# Minibinder variants against a Hirschia MmcB-related protein

The target is the DNA repair protein MmcB-related protein from Hirschia.

Target sequence: MVNKTLNPEPEVNKDGKYGVNIPRSRDTSRADSVFSGTLRMLDDLGWVCLTEVSLSNNRRADILALSRSGDFLIVEVKSSLADFASDGKWPEYLDWCDHFAFAVDGDFPQEKIPEDAGLIIADGFGGAFLRETAPVKLAAARRKAMTLKFARLAAYRLYRNANAPVA

Starting binder sequence: METYLERQLKFLKKISKTVKKSTHPDMDIDTFEEQFENGLKRHGLPEEDQKIAKEKFKEVVKLVIEKQKKQKQ

Backbone model:
């Protein structure tokens, strides 16, 4: 639906006057808000983050965060119950982090989130941990590999963005 | 442009609404407080603004505690 009292269905791009699509709200803008609020909260808590990180098990973490002490947190952003219900393989992330959480907006029914997972509520203004789980420590070899992976990916992305405009 | 205080108060309001509508609020208050305090430090608010934000935060915490107690009955 369009924003506010959505009038039905005007074709995006076809109104001409905007030059900009009215989002169909396939949860892209809601997910972007949860993403942004989660990242801001993690920054306030001293984590450094990479997004959309591929793991060796063919999964892709939405957020991979590294603490000052070397802990890894994976956060998966879920914008709807349908999005959550279709991802039954979330336990596969647990071998790749010390902590795991789902991030959802304030309208998401939190009782649907497994008690074994952490829970973040976020919107475009910020976020809050509503639940943290006890850490399950990574094995030393995997921690070394993940730390190297994080550093190399961060350096590569920094290089790729070297020509980004600076106002 | 919204100030940090305005954004923080709006967020705390949203948490309150989420808690009032939730059938099973399950918030770790110590974690929520730590994150809130660190956010205030990073933004260096004037003392008056810090007092306002802290008062609203305490109101939210009281609501969470009361809601959790009622759900256990």
């Amino acid at each position: 639906m369009v924003n506010k009292t959505l009038n039905p269905e005007p074709e995006v791009n076809k109104d001409g006057k905007y030059g900009v699509n009215i989002p169909r709200s396939r949860d892209t803008s809601r997910a972007d808000s949860v993403f942004s609020g989660t990242l801001r909260m993690l920054d306030d808590l001293g984590w450094v983050c990479l997004t959309e990180v591929s793991l060796s098990n063919n999964r892709r973490a939405d957020i991979l965060a590294l603490s000052r002490s070397g802990d890894f947190l994976i956060v998966e952003v879920k914008s709807s119950l349908a999005d959550f219900a279709s991802d039954g393989k979330w336990p596969e992330y647990l071998d790749w982090c010390d902590h795991f959480a789902f991030a959802v907006d304030g309208d998401f029914p939190q009782e649907k989130i497994p008690e074994d997972a952490g829970l973040i509520i976020a919107d475009g203004f910020g976020g809050a941990f509503l639940r943290e789980t006890a850490p399950v420590k990574l094995a030393a070899a995997r921690r070394k590999a993940m730390t190297l992976k994080f550093a190399r990916l961060a350096a590569y992305r920094l290089y790729r963005n070297a020509n980004a405009p600076v106002a | 442009m919204e100030t940090y205080l305005e954004r923080q108060l709006k967020f705390l309001k949203k948490i309150s609404k989420t808690v009032k509508k939730s059938t099973h609020p399950d918030m770790d208050i110590d974690t929520f407080e730590e994150q809130f305090e660190n956010g205030l430090k990073r933004h260096g608010l004037p003392e008056e603004d810090q007092k306002i934000a802290k008062e609203k935060f305490k109101e939210v915490v009281k609501l969470v505690i009361e809601k959790q107690k009622k759900q256990k009955q």

All structures and binding outcomes here are computed predictions, not measurements.

## Candidate 1: R7Q, N38Y, G39Q

In the predictions, R7Q, N38Y and G39Q together appear to compromise binding severely. The binder's R7, on helix 1, rests on target F125 near the like-charged R40, while N38 and G39, on helix 2, graze target D44. The variant has no reliable pose, so the loss cannot be traced to one mutation. The starting design remains the running best.

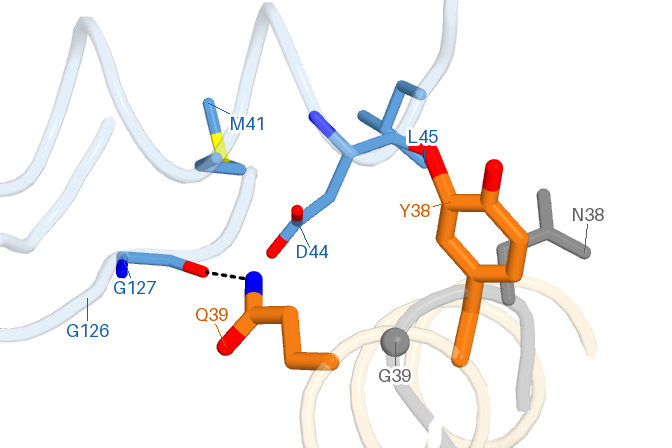
N38Y and G39Q near target M41, D44 and L45, with old side chains gray, new ones orange and target residues blue. In every panel, a dashed line is a polar contact in that particular model; some don't hold up in repeat predictions, and the text doesn't count them.

## Candidate 2: T31Y

T31Y is evaluated alone, and the result is a looser predicted binder than the running best. The threonine, on helix 2, hydrogen-bonds to target E132. Tyrosine carries its hydroxyl much farther from the backbone and may be unable to reproduce that bond, though its placement is uncertain.

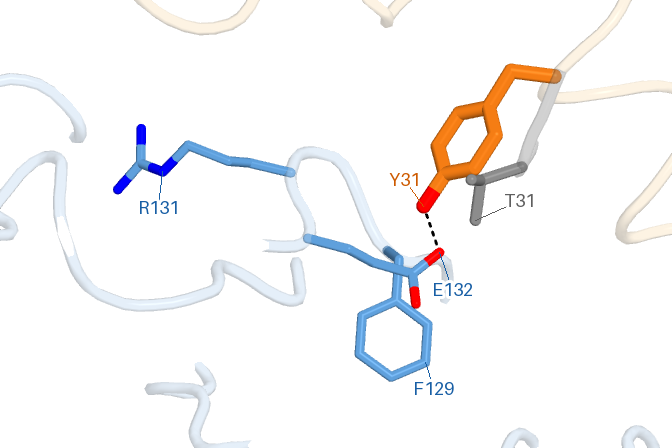
T31Y beside target F129, R131 and E132.

## Candidate 3: E2L

Following E2L, the binder is predicted to bind more weakly. E2 lies in the binder's N-terminal loop and only brushes target F125. Leucine might seem a good partner for that ring, but no dependable pose emerges, and the contacts do not explain the loss.

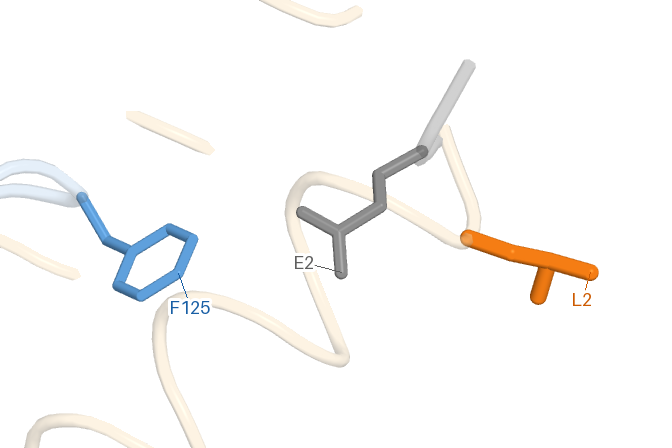
E2L beside target F125.

## Candidate 4: K10L, F11N, K14E

As modelled, K10L, F11N and K14E appear to weaken binding greatly. On helix 1, K10 has no steady partner, F11 lies against target G126 and G127, and K14 forms a salt bridge with target D123. The new contacts are uncertain, but two costs are plausible: asparagine cannot cover exposed glycine backbone as a flat ring can, and glutamate would repel the aspartate.

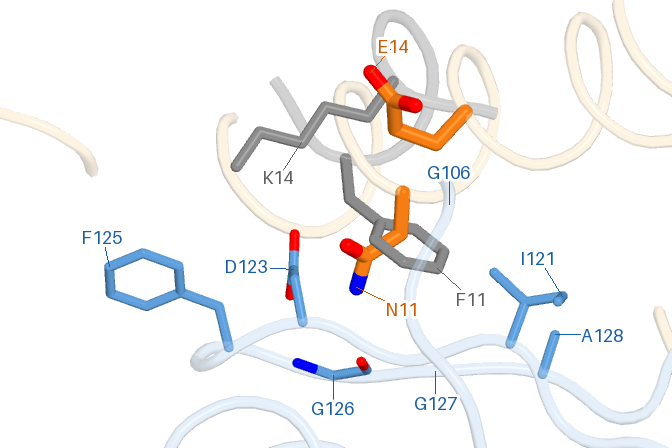
F11N and K14E near target D123, F125, G126 and G127.

## Candidate 5: R7Y, P25S, R42K

Here the mutations are R7Y, P25S and R42K, and the computed binding is far looser than the running best's. Binder R7 contacts target F125, loop residue P25 has no lasting contact, and R42, on helix 2, forms salt bridges with target D43 and D44. Lysine keeps the charge but may span two carboxylates less well than arginine's broad tip. With three mutations and no trustworthy pose, that remains a guess.

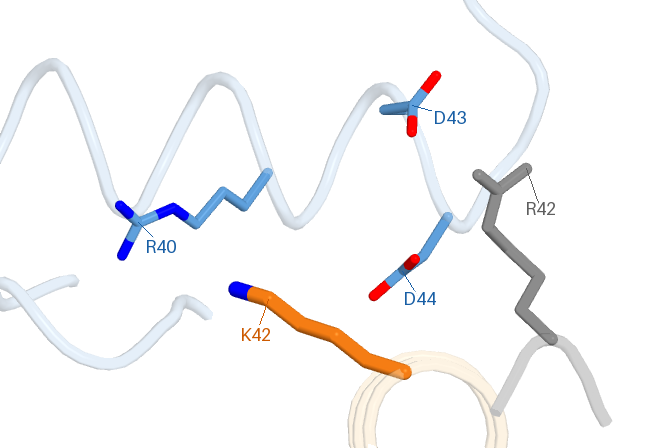
R42K near target R40, D43 and D44.

## Candidate 6: F32N

After F32N, the binder is expected to hold the target much more weakly. F32, on helix 2, presses against target A128. The variant cannot be placed with confidence, but a small polar amide is probably a poor substitute for a large nonpolar ring over alanine's methyl group.

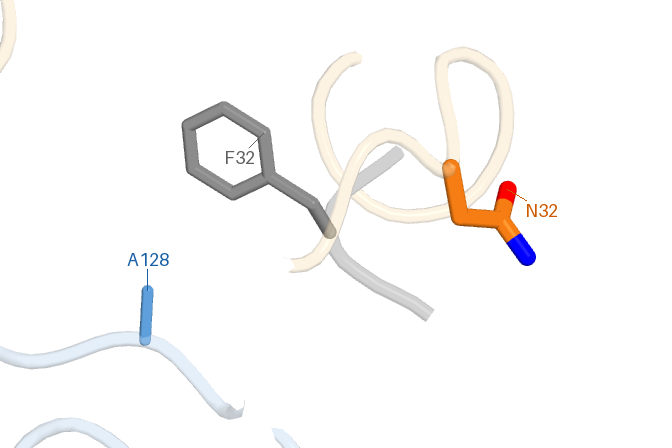
F32N beside target A128.

## Candidate 7: F11H, D26E, Q35H

F11H, D26E and Q35H appear to cut predicted binding sharply. Beforehand, binder F11 covers target G126 and G127, and loop residue D26 skims target L130 and R131. Q35, on helix 2, nestles against target M41, L45 and A128 and hydrogen-bonds to the G127 backbone. Either histidine could disturb a close fit, but the new pose is too uncertain to tell.

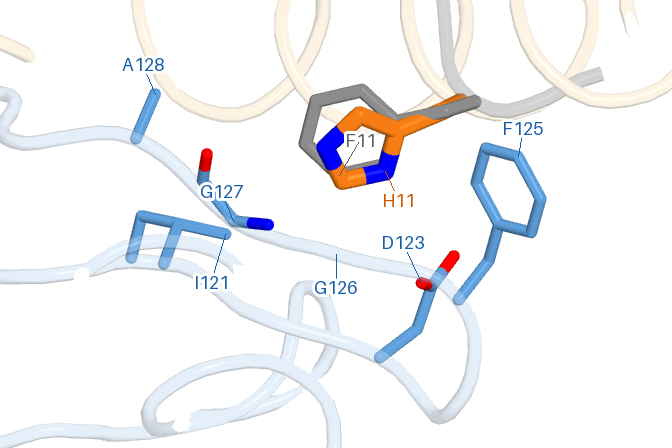
F11H near target F125, G126, G127 and A128.

## Candidate 8: E2L, F11W, R42A

Combining E2L, F11W and R42A gives a much looser binder than the running best in the predictions, with no settled pose. Alanine cannot make the salt bridges to target D43 and D44, and tryptophan may be too large for the spot over target G126 and G127. E2L is already unfavorable alone, so the cost may be shared.

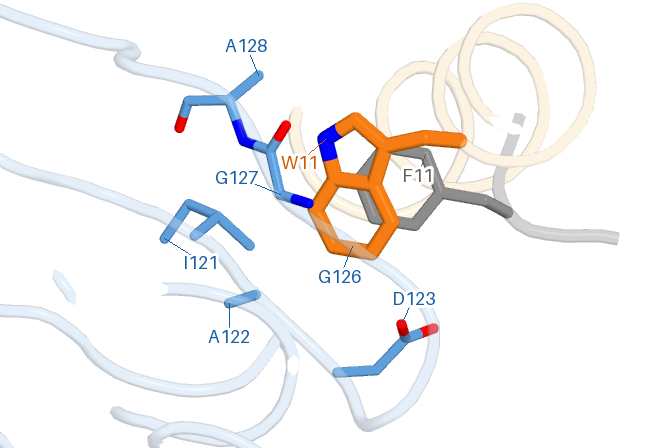
F11W near target I121, D123, G126 and G127.

## Candidate 9: N38H

Following N38H, modelled binding is far weaker. N38, on helix 2, makes only glancing contact with target D44, which does not explain so large an effect. A ring may fit poorly here, consistent with the candidate containing N38Y, but neither variant yields a reliable pose.

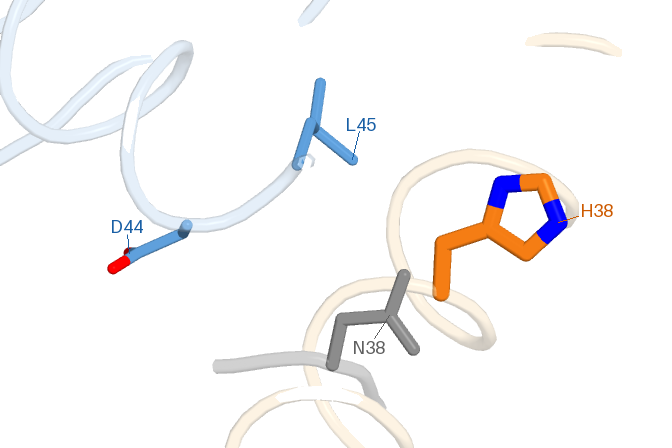
N38H beside target D44 and L45.

## Candidate 10: R7L, T18Q, G39K

By the calculations, R7L, T18Q and G39K appear to compromise binding heavily. Binder R7 leans on target F125, T18 on helix 1 just reaches target G106, and binder G39 just reaches target D44. Longer side chains at 18 and 39 could crowd the interface, although their contacts are unresolved. The starting design is still the running best.

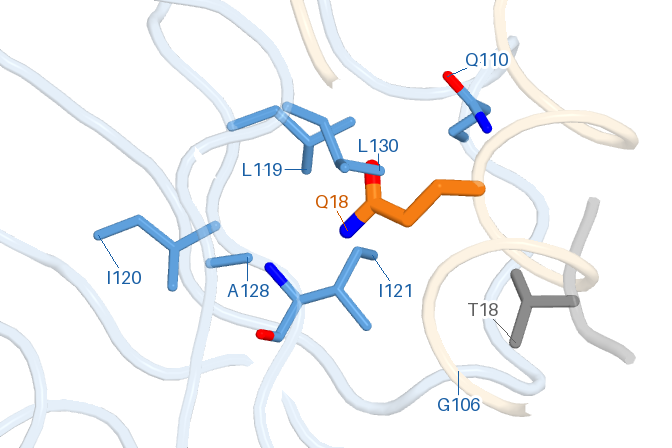
T18Q near target G106, Q110, I121 and L130.

## Candidate 11: D26R

D26R is evaluated alone, and the result is a far tighter predicted binder than the running best. In the loop between helices 1 and 2, the aspartate scarcely meets target L130 and R131. The arginine lies against R131, and its backbone hydrogen-bonds to that of L130. Elsewhere, binder K21 gains a hydrogen bond to the backbone of target G106.

No new salt bridge appears. Removing a negative charge near target E132 may instead let the loop settle close enough to pair backbones. D26R is carried forward.

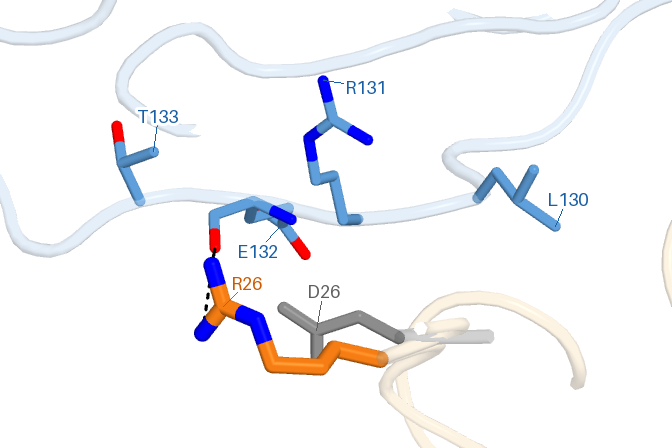
D26R beside target L130, R131, E132 and T133.

## Candidate 12: R7W

In the modelling, R7W appears to damage binding badly. In the running best, R7 sits against target F125. Pairing two aromatic rings sounds attractive, but rigid tryptophan may not fit where flexible arginine does. No convincing pose is available to check this.

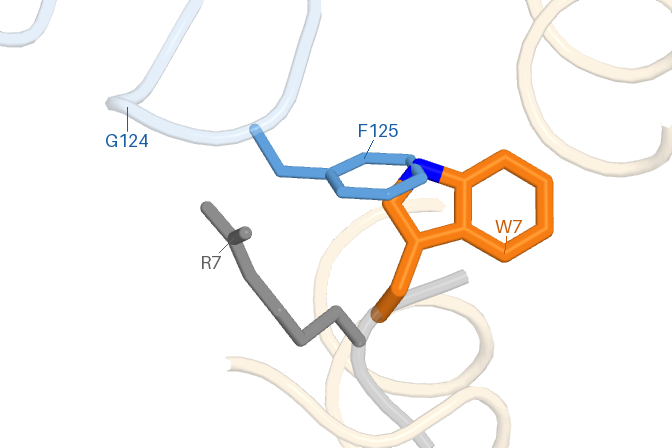
R7W beside target G124 and F125.

## Candidate 13: T18A, P25L, D28N

This candidate carries T18A, P25L and D28N, and it is predicted to be a tighter binder than the running best. Binder A18 keeps threonine's packing against target I121 and its hydrogen bond to target Q110, which uses the binder's backbone and needs no hydroxyl. In the loop, L25 contacts target L130 as proline does, while N28 removes a negative charge close to target E132.

Binder I15 gains contact with target A128, and R26 adds a backbone pairing with target E132, though binder S22 loses its hydrogen bond to Q110. Reduced repulsion and a less constrained loop could both contribute. All three mutations are carried forward.

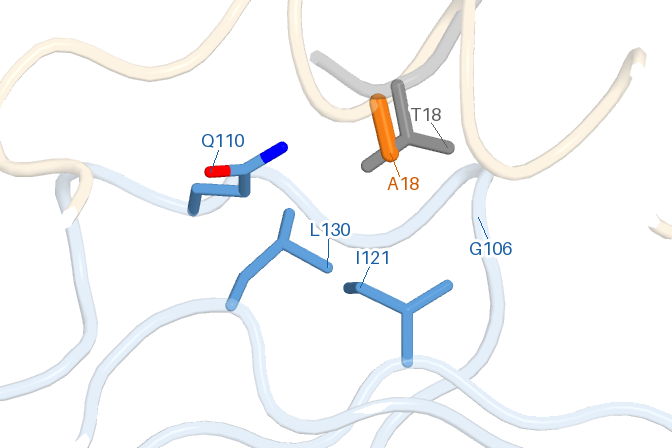
T18A near target G106, Q110, I121 and L130.

## Candidate 14: I15W, R26F, E34I

With I15W, R26F and E34I, the binder is expected to bind more weakly. On helix 1, W15 keeps isoleucine's contacts with target I121 and A128, reaches F129 and L130, and hydrogen-bonds to the A128 backbone. Binder F26 preserves the backbone pairing but loses arginine's packing on target R131 and its additional hydrogen bond to the E132 backbone.

On helix 2, positions 31 and 34 both lose contact with target L45, while binder M27 moves from target L130 to F129. These losses may outweigh what tryptophan adds.

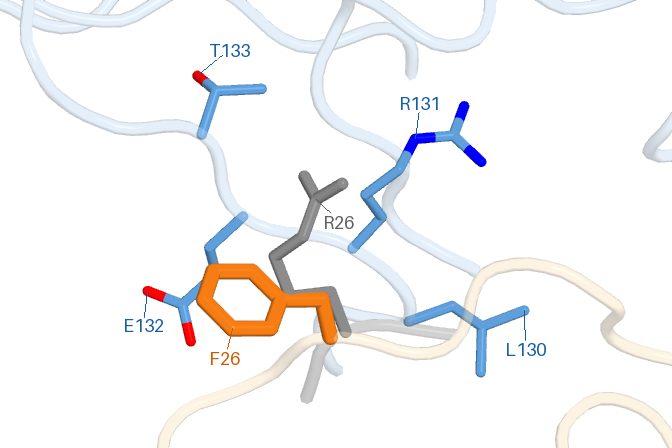
R26F beside target L130, R131, E132 and T133.

## Candidate 15: T31K, Q35I, E55A

T31K, Q35I and E55A appear to be neutral for predicted binding. Binder K31 stays on target L45 and adds a salt bridge to E132. Binder I35 still meets target M41 and L45 and now D44, but gives up the hydrogen bond to G127. Position 55, on helix 3, has no steady target contact either way. Gain and loss may cancel, and the running best is unchanged.

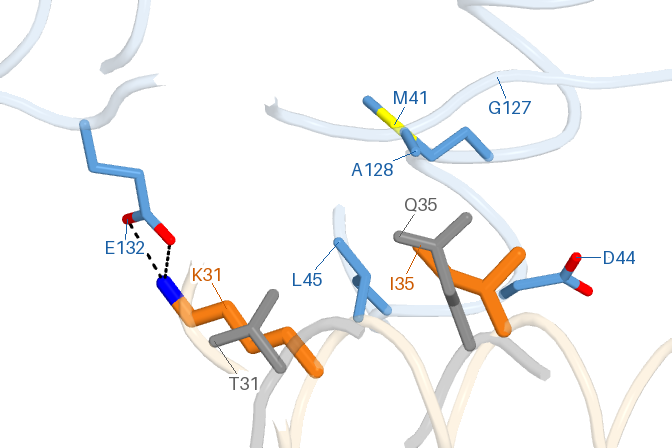
Q35I and T31K near target M41, L45, G127 and E132.

## Candidate 16: N28Y

The mutation under test is N28Y, and it yields a far looser modelled binder than the running best. The loop asparagine only grazes target E132. Tyrosine might crowd the neighboring backbone pairing, but its position is uncertain and the known contacts do not account for the drop.

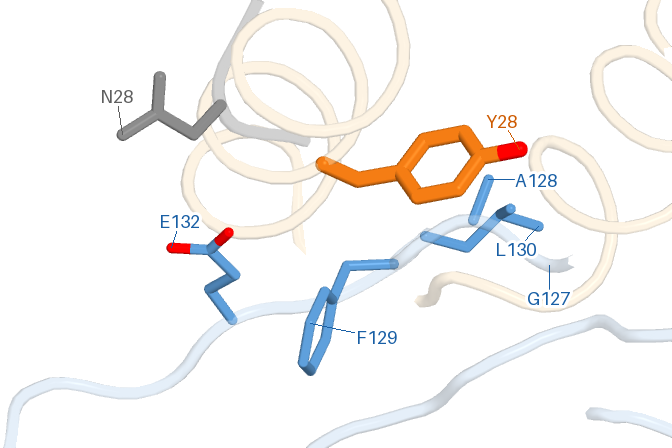
N28Y near target A128, F129, L130 and E132.

## Candidate 17: R7L, S22D, M27Y

Following R7L, S22D and M27Y, computed binding is much weaker. Binder L7 retains the contact with target F125. In the loop, D22 trades serine's light touch on target Q110 for a salt bridge with R131, and Y27 keeps methionine's packing on target L130 while adding a backbone hydrogen bond to it. Binder K21, H24 and R26 also gain contacts. These apparent gains leave the outcome unexplained, a reminder that added contacts need not improve a design.

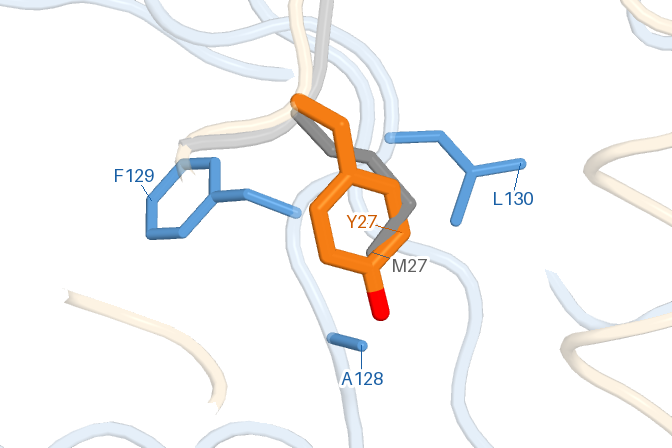
M27Y beside target A128, F129 and L130.

## Candidate 18: A18H, K21N, M27L

According to the predictions, A18H, K21N and M27L appear to impair binding greatly. Binder H18 meets target G106 in place of alanine's contacts with Q110 and I121. N21, also on helix 1, loses lysine's faint contacts with target G106 and Q110, and binder L27 lacks methionine's hold on target L130.

The pose shifts: binder Y4, Q8 and F11 leave target F125, while Y4 and R7 engage target D44. A bulky residue at 18 may displace helix 1, though that mutation is not tested alone.

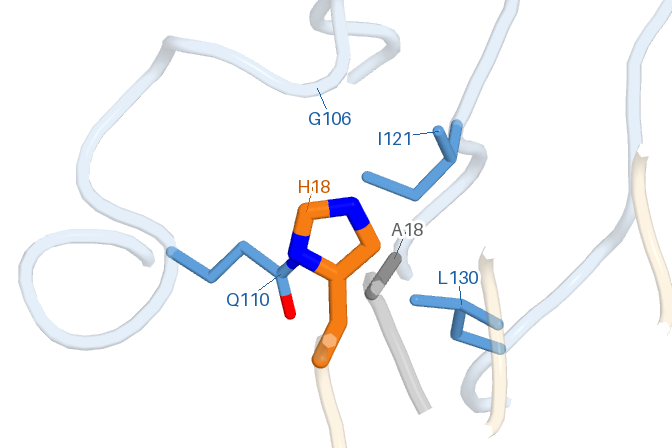
A18H near target G106, Q110, I121 and L130.

## Candidate 19: H24N, T31K, Q35T

H24N, T31K and Q35T are evaluated together, and the predicted binding is about as tight as the running best's. In the loop, N24 exchanges histidine's hydrogen bond and packing with target E115 for contact with R131. Binder K31 again forms a salt bridge with target E132, while T35 touches target D44 and L45 but loses M41 and the bond to G127. The changes may offset one another, and none is kept.

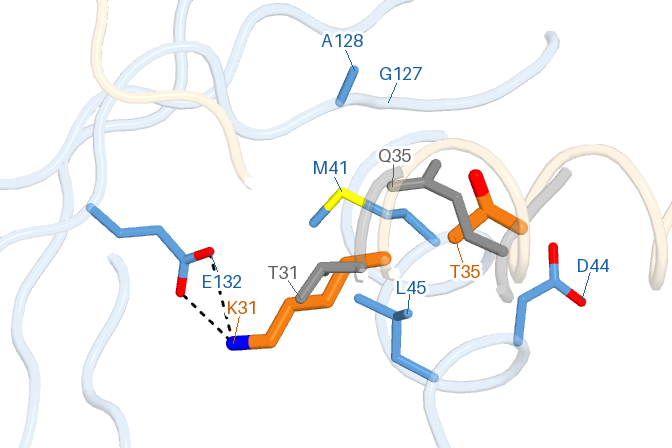
Q35T and T31K near target M41, D44, L45 and E132.

## The overall best design

Candidate 13 ranks highest. It carries T18A, P25L, D26R and D28N, has a confidently modelled interface, and is predicted to bind far better than the starting design.

Final binder sequence: METYLERQLKFLKKISKAVKKSTHLRMNIDTFEEQFENGLKRHGLPEEDQKIAKEKFKEVVKLVIEKQKKQKQ

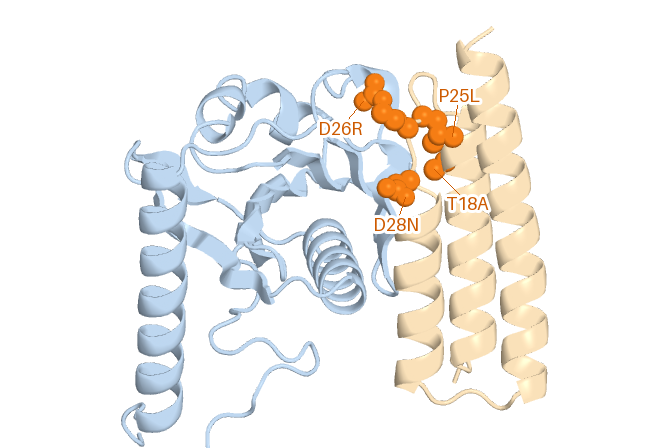
The whole final complex, with the target pale blue, the binder pale orange and side chains that differ from the start as orange spheres.

## What this target wants from a binder

The predictions favor a binder loop that pairs its backbone with target L130 and E132, with L25 and M27 supplying nonpolar cover for L130. Arginine in place of aspartate at 26 is the only gain isolated to one mutation. A small neutral side chain suits position 28, where tyrosine is strongly disfavored.

On helix 1, the favored design surrounds target F125 with Y4, R7, Q8 and F11, lays the F11 ring over target G126 and G127, and offers the positive K14 to target D123. Nonpolar I15 and small A18 fit against target I121.

On helix 2, the predictions favor a large nonpolar F32 over target A128, a compact polar N38 at target D44, and R42 between target D43 and D44, although R42 is only ever varied alongside other residues. Binder positions 31, 34 and 35 cover target L45. There is some latitude here, since candidates pairing K31 with I35 or T35 rank about level with the best.

The main thing to avoid is added aromatic bulk: single mutations to rings at binder positions 7, 28, 31 and 38 all lower predicted binding. Combinations that replace F11, K14 or R42 also fare much worse, so the predictions favor keeping those residues.